The target was a bacterial VOC domain-containing protein.

Target sequence: MINGAHTIVYAADPGAARDFFRDVLGLPYVDAGHDWLIFRSPPAELAVHPADGSGSGRLELYLMCDDLSATMAELTAKGVEFTSEVTDQRWGLLTSLRVPGAGEIGLYEPKHPTAHDIDGPSLP

Starting minibinder sequence: MKLKPEIITRKELDAFLERRKDSARISKLINSRGRLYASLRNKNGKIKAQVFPKKDGTYNLFEYKNQ

Modelled complex:
Amino acid sequence: MINGAHTIVYAADPGAARDFFRDVLGLPYVDAGHDWLIFRSPPAELAVHPADGSGSGRLELYLMCDDLSATMAELTAKGVEFTSEVTDQRWGLLTSLRVPGAGEIGLYEPKHPTAHDIDGPSLP
Amino acid sequence: MKLKPEIITRKELDAFLERRKDSARISKLINSRGRLYASLRNKNGKIKAQVFPKKDGTYNLFEYKNQ
């Protein structure tokens, strides 16, 4: 049975990116040796969208939060750079943030029903 | 050091934005719940301040001193 997903963020400066996930986002992790940190991701969802043009098979990653203004204030206090204006989409209230050494990632407060909080089997 | 916001009222926010309307580019969003987000940029596009709404109707104001 498939029991997980392994997401990879490619970074020009992997040390800076790992520091961000560990120290700013505070994600738990294991060290698989030689600073290969494997983070426990936030609860996640998978959605399928129609592809426009040649976009079939493309994957995107967004971070989610329950209160965008509070989350942005907290992260700004920790020195996070937000790289877009806040926009009010039908599916969520959206911004983007700088991941040091790894570009930008989206952050949104969903307006859609969520799946990441559906009760599932307990994992050891 | 972490950045600390100033907590301001809507009236104080409106005055803050009015005083800066000729010296900064001001972007506002009022979302579908009526909550106001704002940012101020200088002529070079560098962010000078950000304003995030709080649930109690006040605002977090972050001002960036270094340019």

All structures and effects on binding described here were computed, and none was measured.

The first variant carried F62Y, in the binder's fifth strand, where the phenylalanine lay against A73, T76 and A77 of a target helix. Our model estimated that the mutation diminished binding, so the starting design remained the current lead. The variant could not be placed reliably on the target. Tyrosine adds only a hydroxyl, which may have been hard to accommodate against a patch made largely of methyl groups.

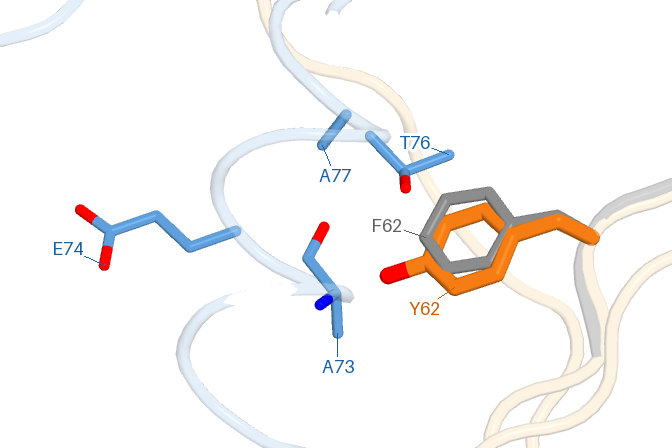
F62Y laid onto the earlier design's pose, with the old side chain in gray, the new one in orange, and target A73, E74, T76 and A77 in blue. Dashes in these pictures mark polar contacts in a single prediction; the discussion ignores those that don't recur across predictions.

L29A+F62Y combined that mutation with a change in the binder's second strand, where L29 rested on target V86, T87 and D88. The pair probably left the binder holding on less tightly, going by the prediction, and was dropped. No dependable pose emerged. Alanine would give up most of the leucine's nonpolar surface, but F62Y had been unfavorable alone, so the cost of L29A was unclear.

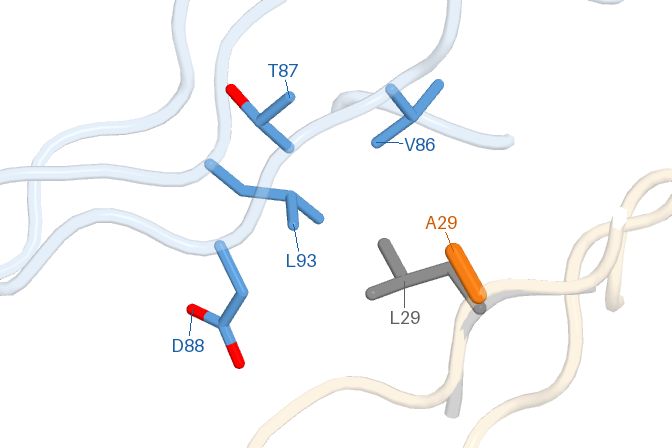
L29A superimposed on the earlier design's pose, near target V86, T87, D88 and L93.

Y37Q+Q50I altered the binder's third and fourth strands. Y37 had packed against target S69, V86 and L93 and hydrogen-bonded to the S69 backbone, while Q50 only grazed target T76. This form was predicted to grip the target less tightly and was set aside. Its docking was uncertain. Losing an aromatic ring that spanned the target's helix and the residues beside it was a plausible cause, although the mutations were not tested separately.

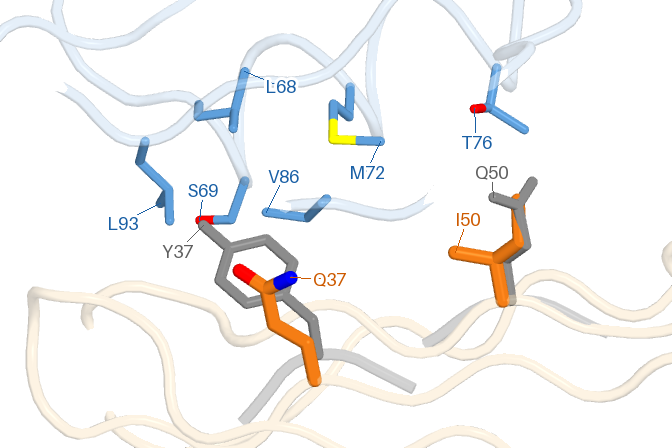
Y37Q+Q50I laid onto the earlier design's pose, with target L68, S69, M72, T76, V86 and L93.

Y37W+Q50R replaced the same binder residues, the tyrosine on target S69, V86 and L93 and the glutamine at the edge of target T76. Our model estimated that the pair boosted binding greatly, and this variant became the current lead. Binder W37 kept the tyrosine's packing partners without its hydrogen bond, and R50 reached the backbone of F82 in a target loop. The broader indole may have covered the nonpolar surface more fully, while arginine is long and well suited to donating hydrogen bonds to exposed carbonyls. The gain could not be assigned to either mutation alone.

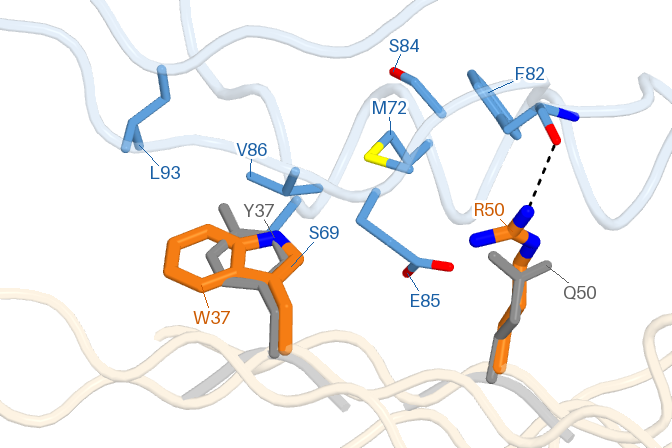
Y37W+Q50R among target S69, M72, F82, S84, E85, V86 and L93.

On that background, F62T put a small, beta-branched residue in place of the binder ring that covered target A73, T76 and A77. The calculation suggested that this left the binder attached far less tightly, and F62 stayed. There was no trustworthy pose to inspect. Alanines project very little from a helix, so a partner must supply the reach, and threonine was presumably too short.

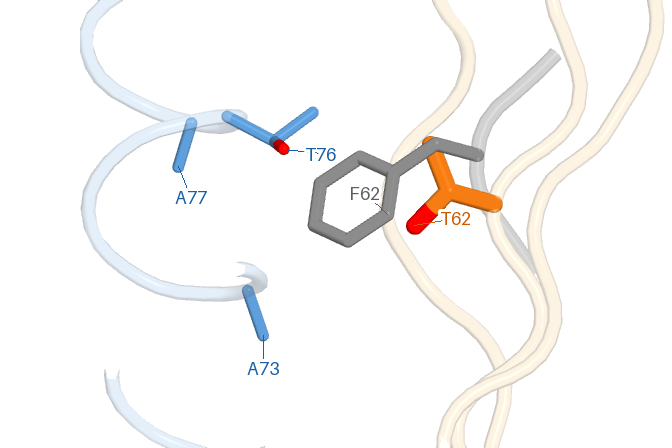
F62T beside target A73, T76 and A77.

F52K changed the binder's fourth strand, where the phenylalanine sat on M72, A73 and T76 of the same target helix. The lysine form was predicted to grip far less tightly and was rejected. The model could not settle on a binding arrangement. The likely trouble was the exchange of a flat hydrophobic face for a flexible, charged chain, with no countercharge among those target residues.

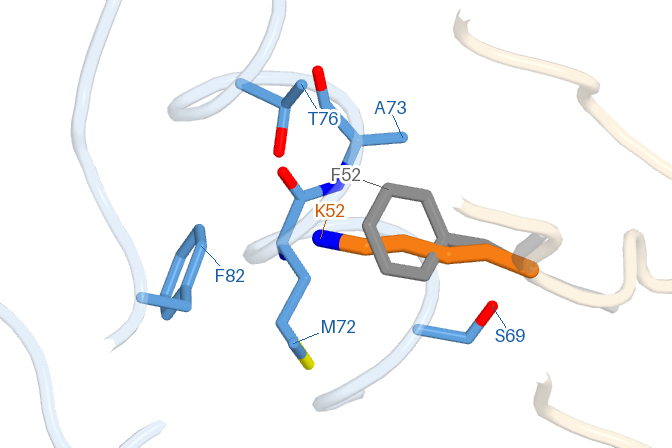
F52K overlaid on the earlier design's pose, with target S69, M72, A73, T76 and F82.

F52T put a smaller, uncharged residue at the same binder position, facing target M72, A73 and T76. Our model estimated that it diminished binding sharply, leaving the current lead unchanged. Here too the placement was unreliable. Since lysine and threonine both fared badly, the simplest reading was that the missing ring mattered, whatever a charge might add to the damage.

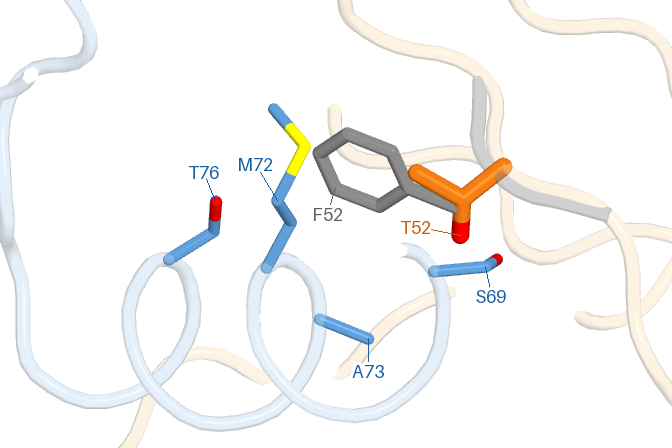
F52T laid onto the earlier design's pose, near target S69, M72, A73 and T76.

P53L changed the neighboring binder residue, a proline that nestled against target S69 and hydrogen-bonded to it through the backbone. Much weaker binding was the probable result, as modelled, so the proline was retained. No credible pose was available for the leucine. Proline restricts the backbone and may have held its carbonyl in position for the serine, whereas leucine would both loosen the chain and need more room.

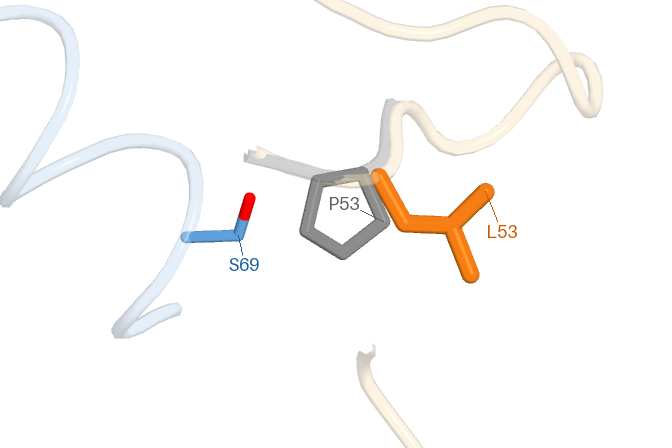
P53L superimposed on the earlier design's pose, next to target S69.

I47F lay in a binder loop, where the isoleucine had made no lasting contact with the target. The I47F form was predicted to grip more tightly and became the current lead. The new ring packed against S84 and E85 in the target loop. Elsewhere, binder R41 settled against target E85, R50 added a hydrogen bond to the target's S84 backbone, and N60 met target A73, while binder F52 lost its packing on T76. The longer, flatter side chain seemed to reach a surface that isoleucine could not, and may have helped seat the nearby arginines.

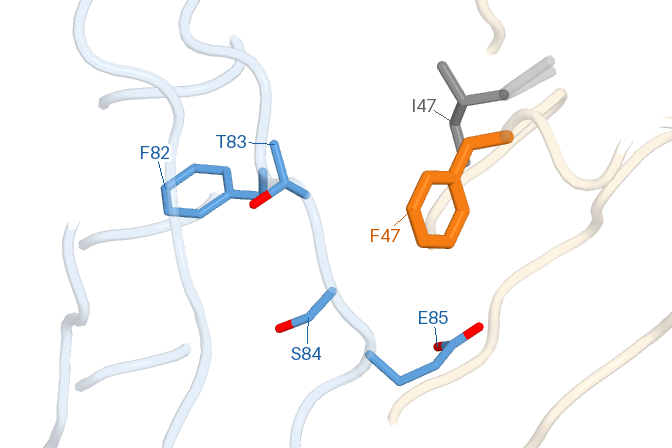
I47F alongside target F82, T83, S84 and E85.

R35Y+F62I changed a binder arginine that by then only brushed target D67 and S69, together with the phenylalanine on target A73, T76 and A77. Our model estimated a large loss of binding, and neither mutation was kept. The complex was too uncertain to read contacts from. Removal of the ring at position 62 was a reasonable suspect, given the threonine result, but the part played by R35Y was unresolved.

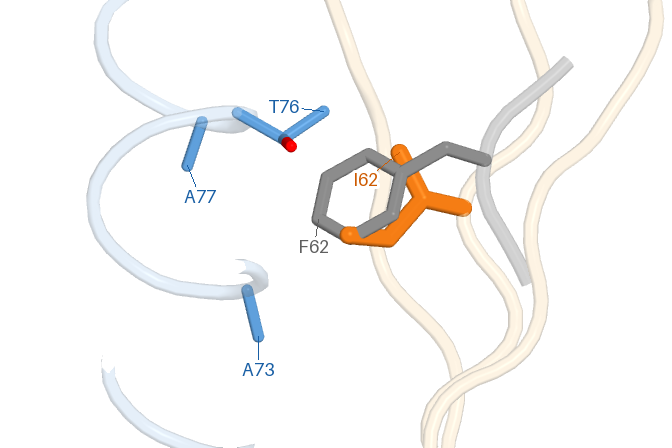
F62I with target A73, T76 and A77.

F62R offered target A73, T76 and A77 a long, charged side chain in place of the binder's phenyl ring. By the prediction, this probably left the binder far more loosely bound, and it was discarded. No well-defined pose resulted. Arginine has ample reach, so length alone did not appear to be enough; its guanidinium would be costly to strip of water against this mostly nonpolar patch.

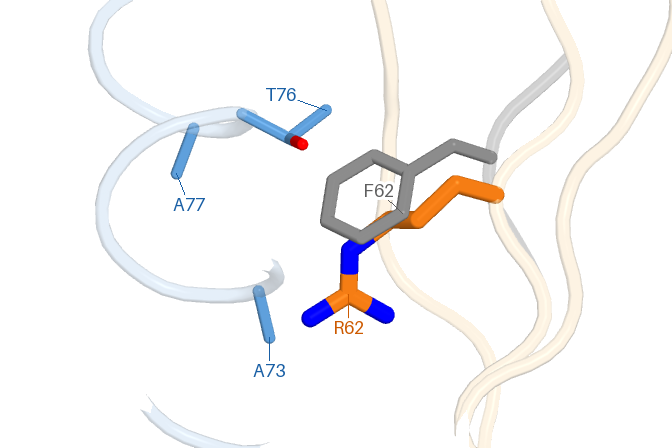
F62R facing target A73, T76 and A77.

N60D introduced a negative charge in the binder's fifth strand, where the asparagine leaned on target A73. This form was expected to grip about as tightly as the current lead, which stayed in place. The aspartate only skimmed A73, and binder L29 picked up packing against target T87. Position 60 seemed peripheral enough to tolerate a charged residue of similar shape.

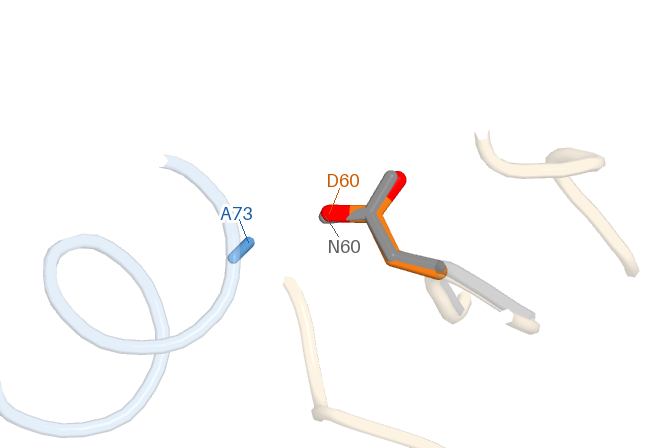
N60D next to target A73.

L3V+F62I involved the binder's N-terminal loop, where L3 made a backbone-to-backbone hydrogen bond with target A77, and the ring lying on target A73, T76 and A77. Our model estimated that the pair diminished binding severely, and it was not carried forward. Binder V3 lost the hydrogen bond and made only glancing contact with T76 and A77, while I62 packed against T76 alone. Binder K2, P5 and L29 gained packing on target A77, A73 and T87, respectively, but F52, P53 and Y64 lost theirs on target A73, S69 and T76. This suggested a poorer fit along the whole helix, without showing which mutation caused it.

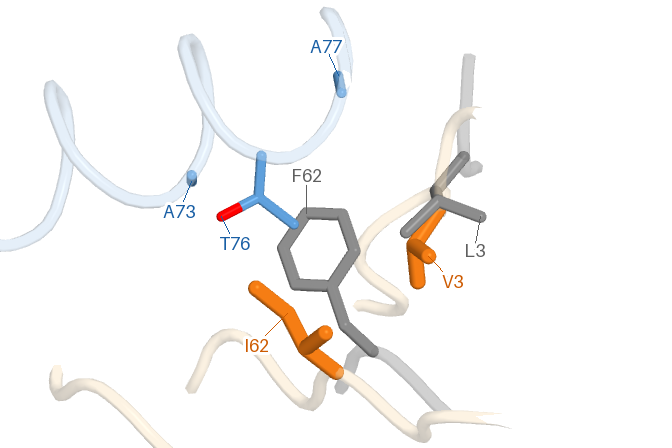
L3V+F62I near target A73, T76 and A77.

R41P, in the binder's third strand, replaced an arginine that both lay against target E85 and formed a salt bridge with it. The modelling indicated that the binder was probably left much less tightly bound, so R41 was kept. The variant had no reliable docked structure. Proline removes the positive charge and also lacks the amide hydrogen used in strand pairing, so either the lost salt bridge or a distorted sheet could have been responsible.

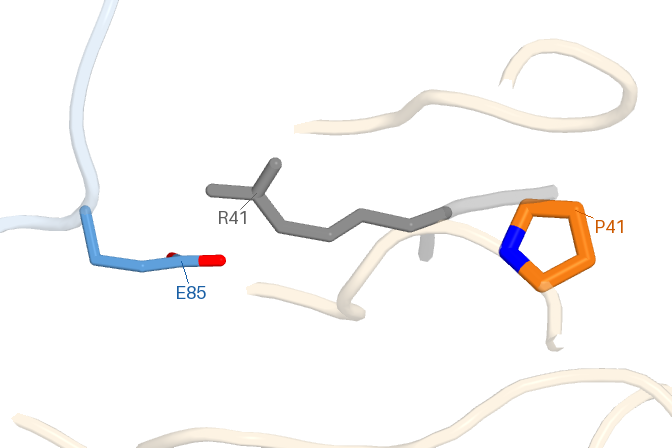
R41P laid onto the earlier design's pose, beside target E85.

R50K exchanged one basic residue for another where the binder's arginine hydrogen-bonded to the backbone of target F82 and S84. The lysine form was predicted to grip less tightly, and the arginine stayed. K50 kept the bond to S84 but merely packed against F82, and binder R41 and N60 lost their packing on target E85 and A73. Positive charge was apparently only part of the requirement: a guanidinium spreads its hydrogen-bond donors widely and can span a stretch of backbone more easily than an amine.

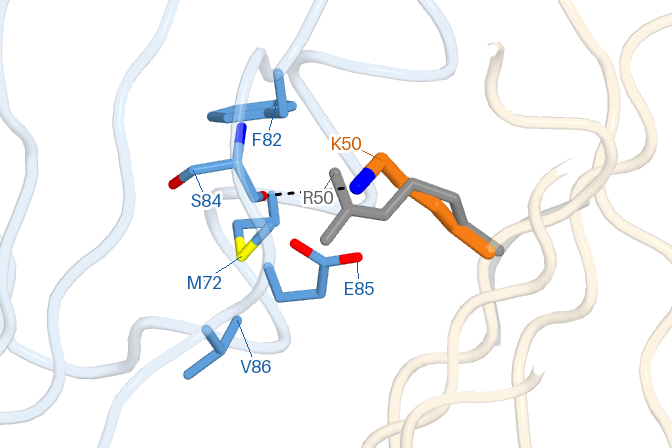
R50K among target M72, F82, S84, E85 and V86.

F62I was then made alone, at the binder ring covering target A73, T76 and A77. Our model estimated that it weakened binding greatly, and the current lead stood. The isoleucine held only T76. Binder P53 and Y64 lost packing on target S69 and T76, although L3, L29 and F52 gained some on target T76, T87 and S69, respectively. Hydrophobicity seemed insufficient without a flat face to lie across the helix. This mutation alone could have accounted for the large losses in both pairs that contained it, so those variants said little about R35Y or L3V.

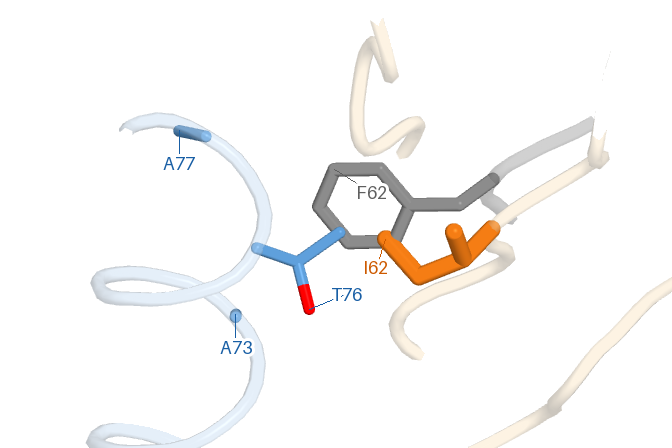
F62I against target A73, T76 and A77.

S39G+Y64N changed a serine in the binder's third strand that hydrogen-bonded to target E85, and a loop tyrosine that rested on target T76. Together they probably left the binder holding far less tightly, according to the prediction, and both were dropped. Neither new residue kept a stable contact. Binder S27 took up a hydrogen bond to E85, but R41 and N60 no longer packed against target E85 and A73. Support was thus withdrawn from both the target's loop and its helix, and either loss might have dominated.

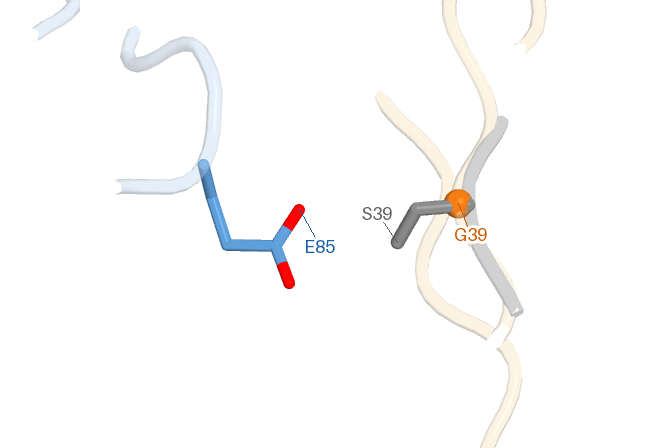
S39G beside target E85.

N31D placed a carboxylate in the binder's second strand, where the asparagine packed against target D88. The N31D form was predicted to grip more tightly and became the current lead. D31 touched target D88 and L93 only lightly, while neighboring binder S32 regained the hydrogen bond to target K111 seen in the starting design. A small adjustment of the adjacent loop may have helped, but the contacts did not readily explain why an acid was favored so near D88.

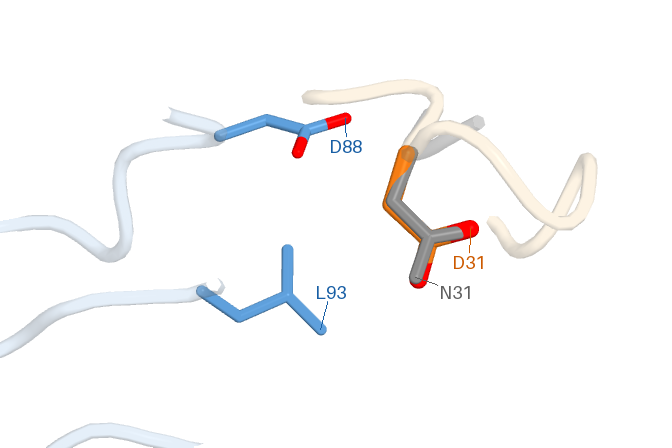
N31D with target D88 and L93.

The best design overall carried N31D+Y37W+I47F+Q50R. It was predicted to bind far better than the starting design, and its interface was modelled with confidence.

Final sequence: MKLKPEIITRKELDAFLERRKDSARISKLIDSRGRLWASLRNKNGKFKARVFPKKDGTYNLFEYKNQ

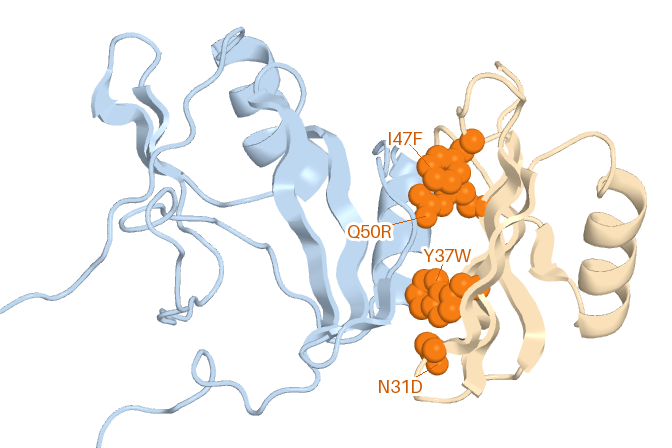
The whole final complex, with the target in pale blue, the binder in pale orange, and the side chains that differ from the start as orange spheres.

Taken together, the predictions favored a binder that laid aromatic rings along the target helix. Binder F52 covered M72 and A73, and F62 covered A73, T76 and A77; phenylalanine outperformed every replacement tried at either position, including tyrosine at 62. Proline was preferred to leucine at binder position 53, against target S69. Binder W37 bridged target L68, S69 and V86, and Y64 lay on T76, although their individual contributions were never isolated.

Along the target loop from F82 to E85, the predictions favored arginine at binder position 50 to hydrogen-bond to the backbone, phenylalanine at 47 to pack on S84 and E85, and arginine at 41 to pair with E85, which binder S39 also hydrogen-bonded. Aspartate was preferred to asparagine at binder position 31 and made little difference at 60. Salt bridges from binder R33 and R35 to target E109, and from K55 to target D67, also featured in the final model, but their value was not tested separately. The changes to avoid, on these predictions, were small, branched or charged replacements for the helix-facing phenylalanines, a hydroxyl on the ring at 62, leucine at 53, lysine at 50, proline in the strand at 41, and trimming the side chains at 39 and 64 together.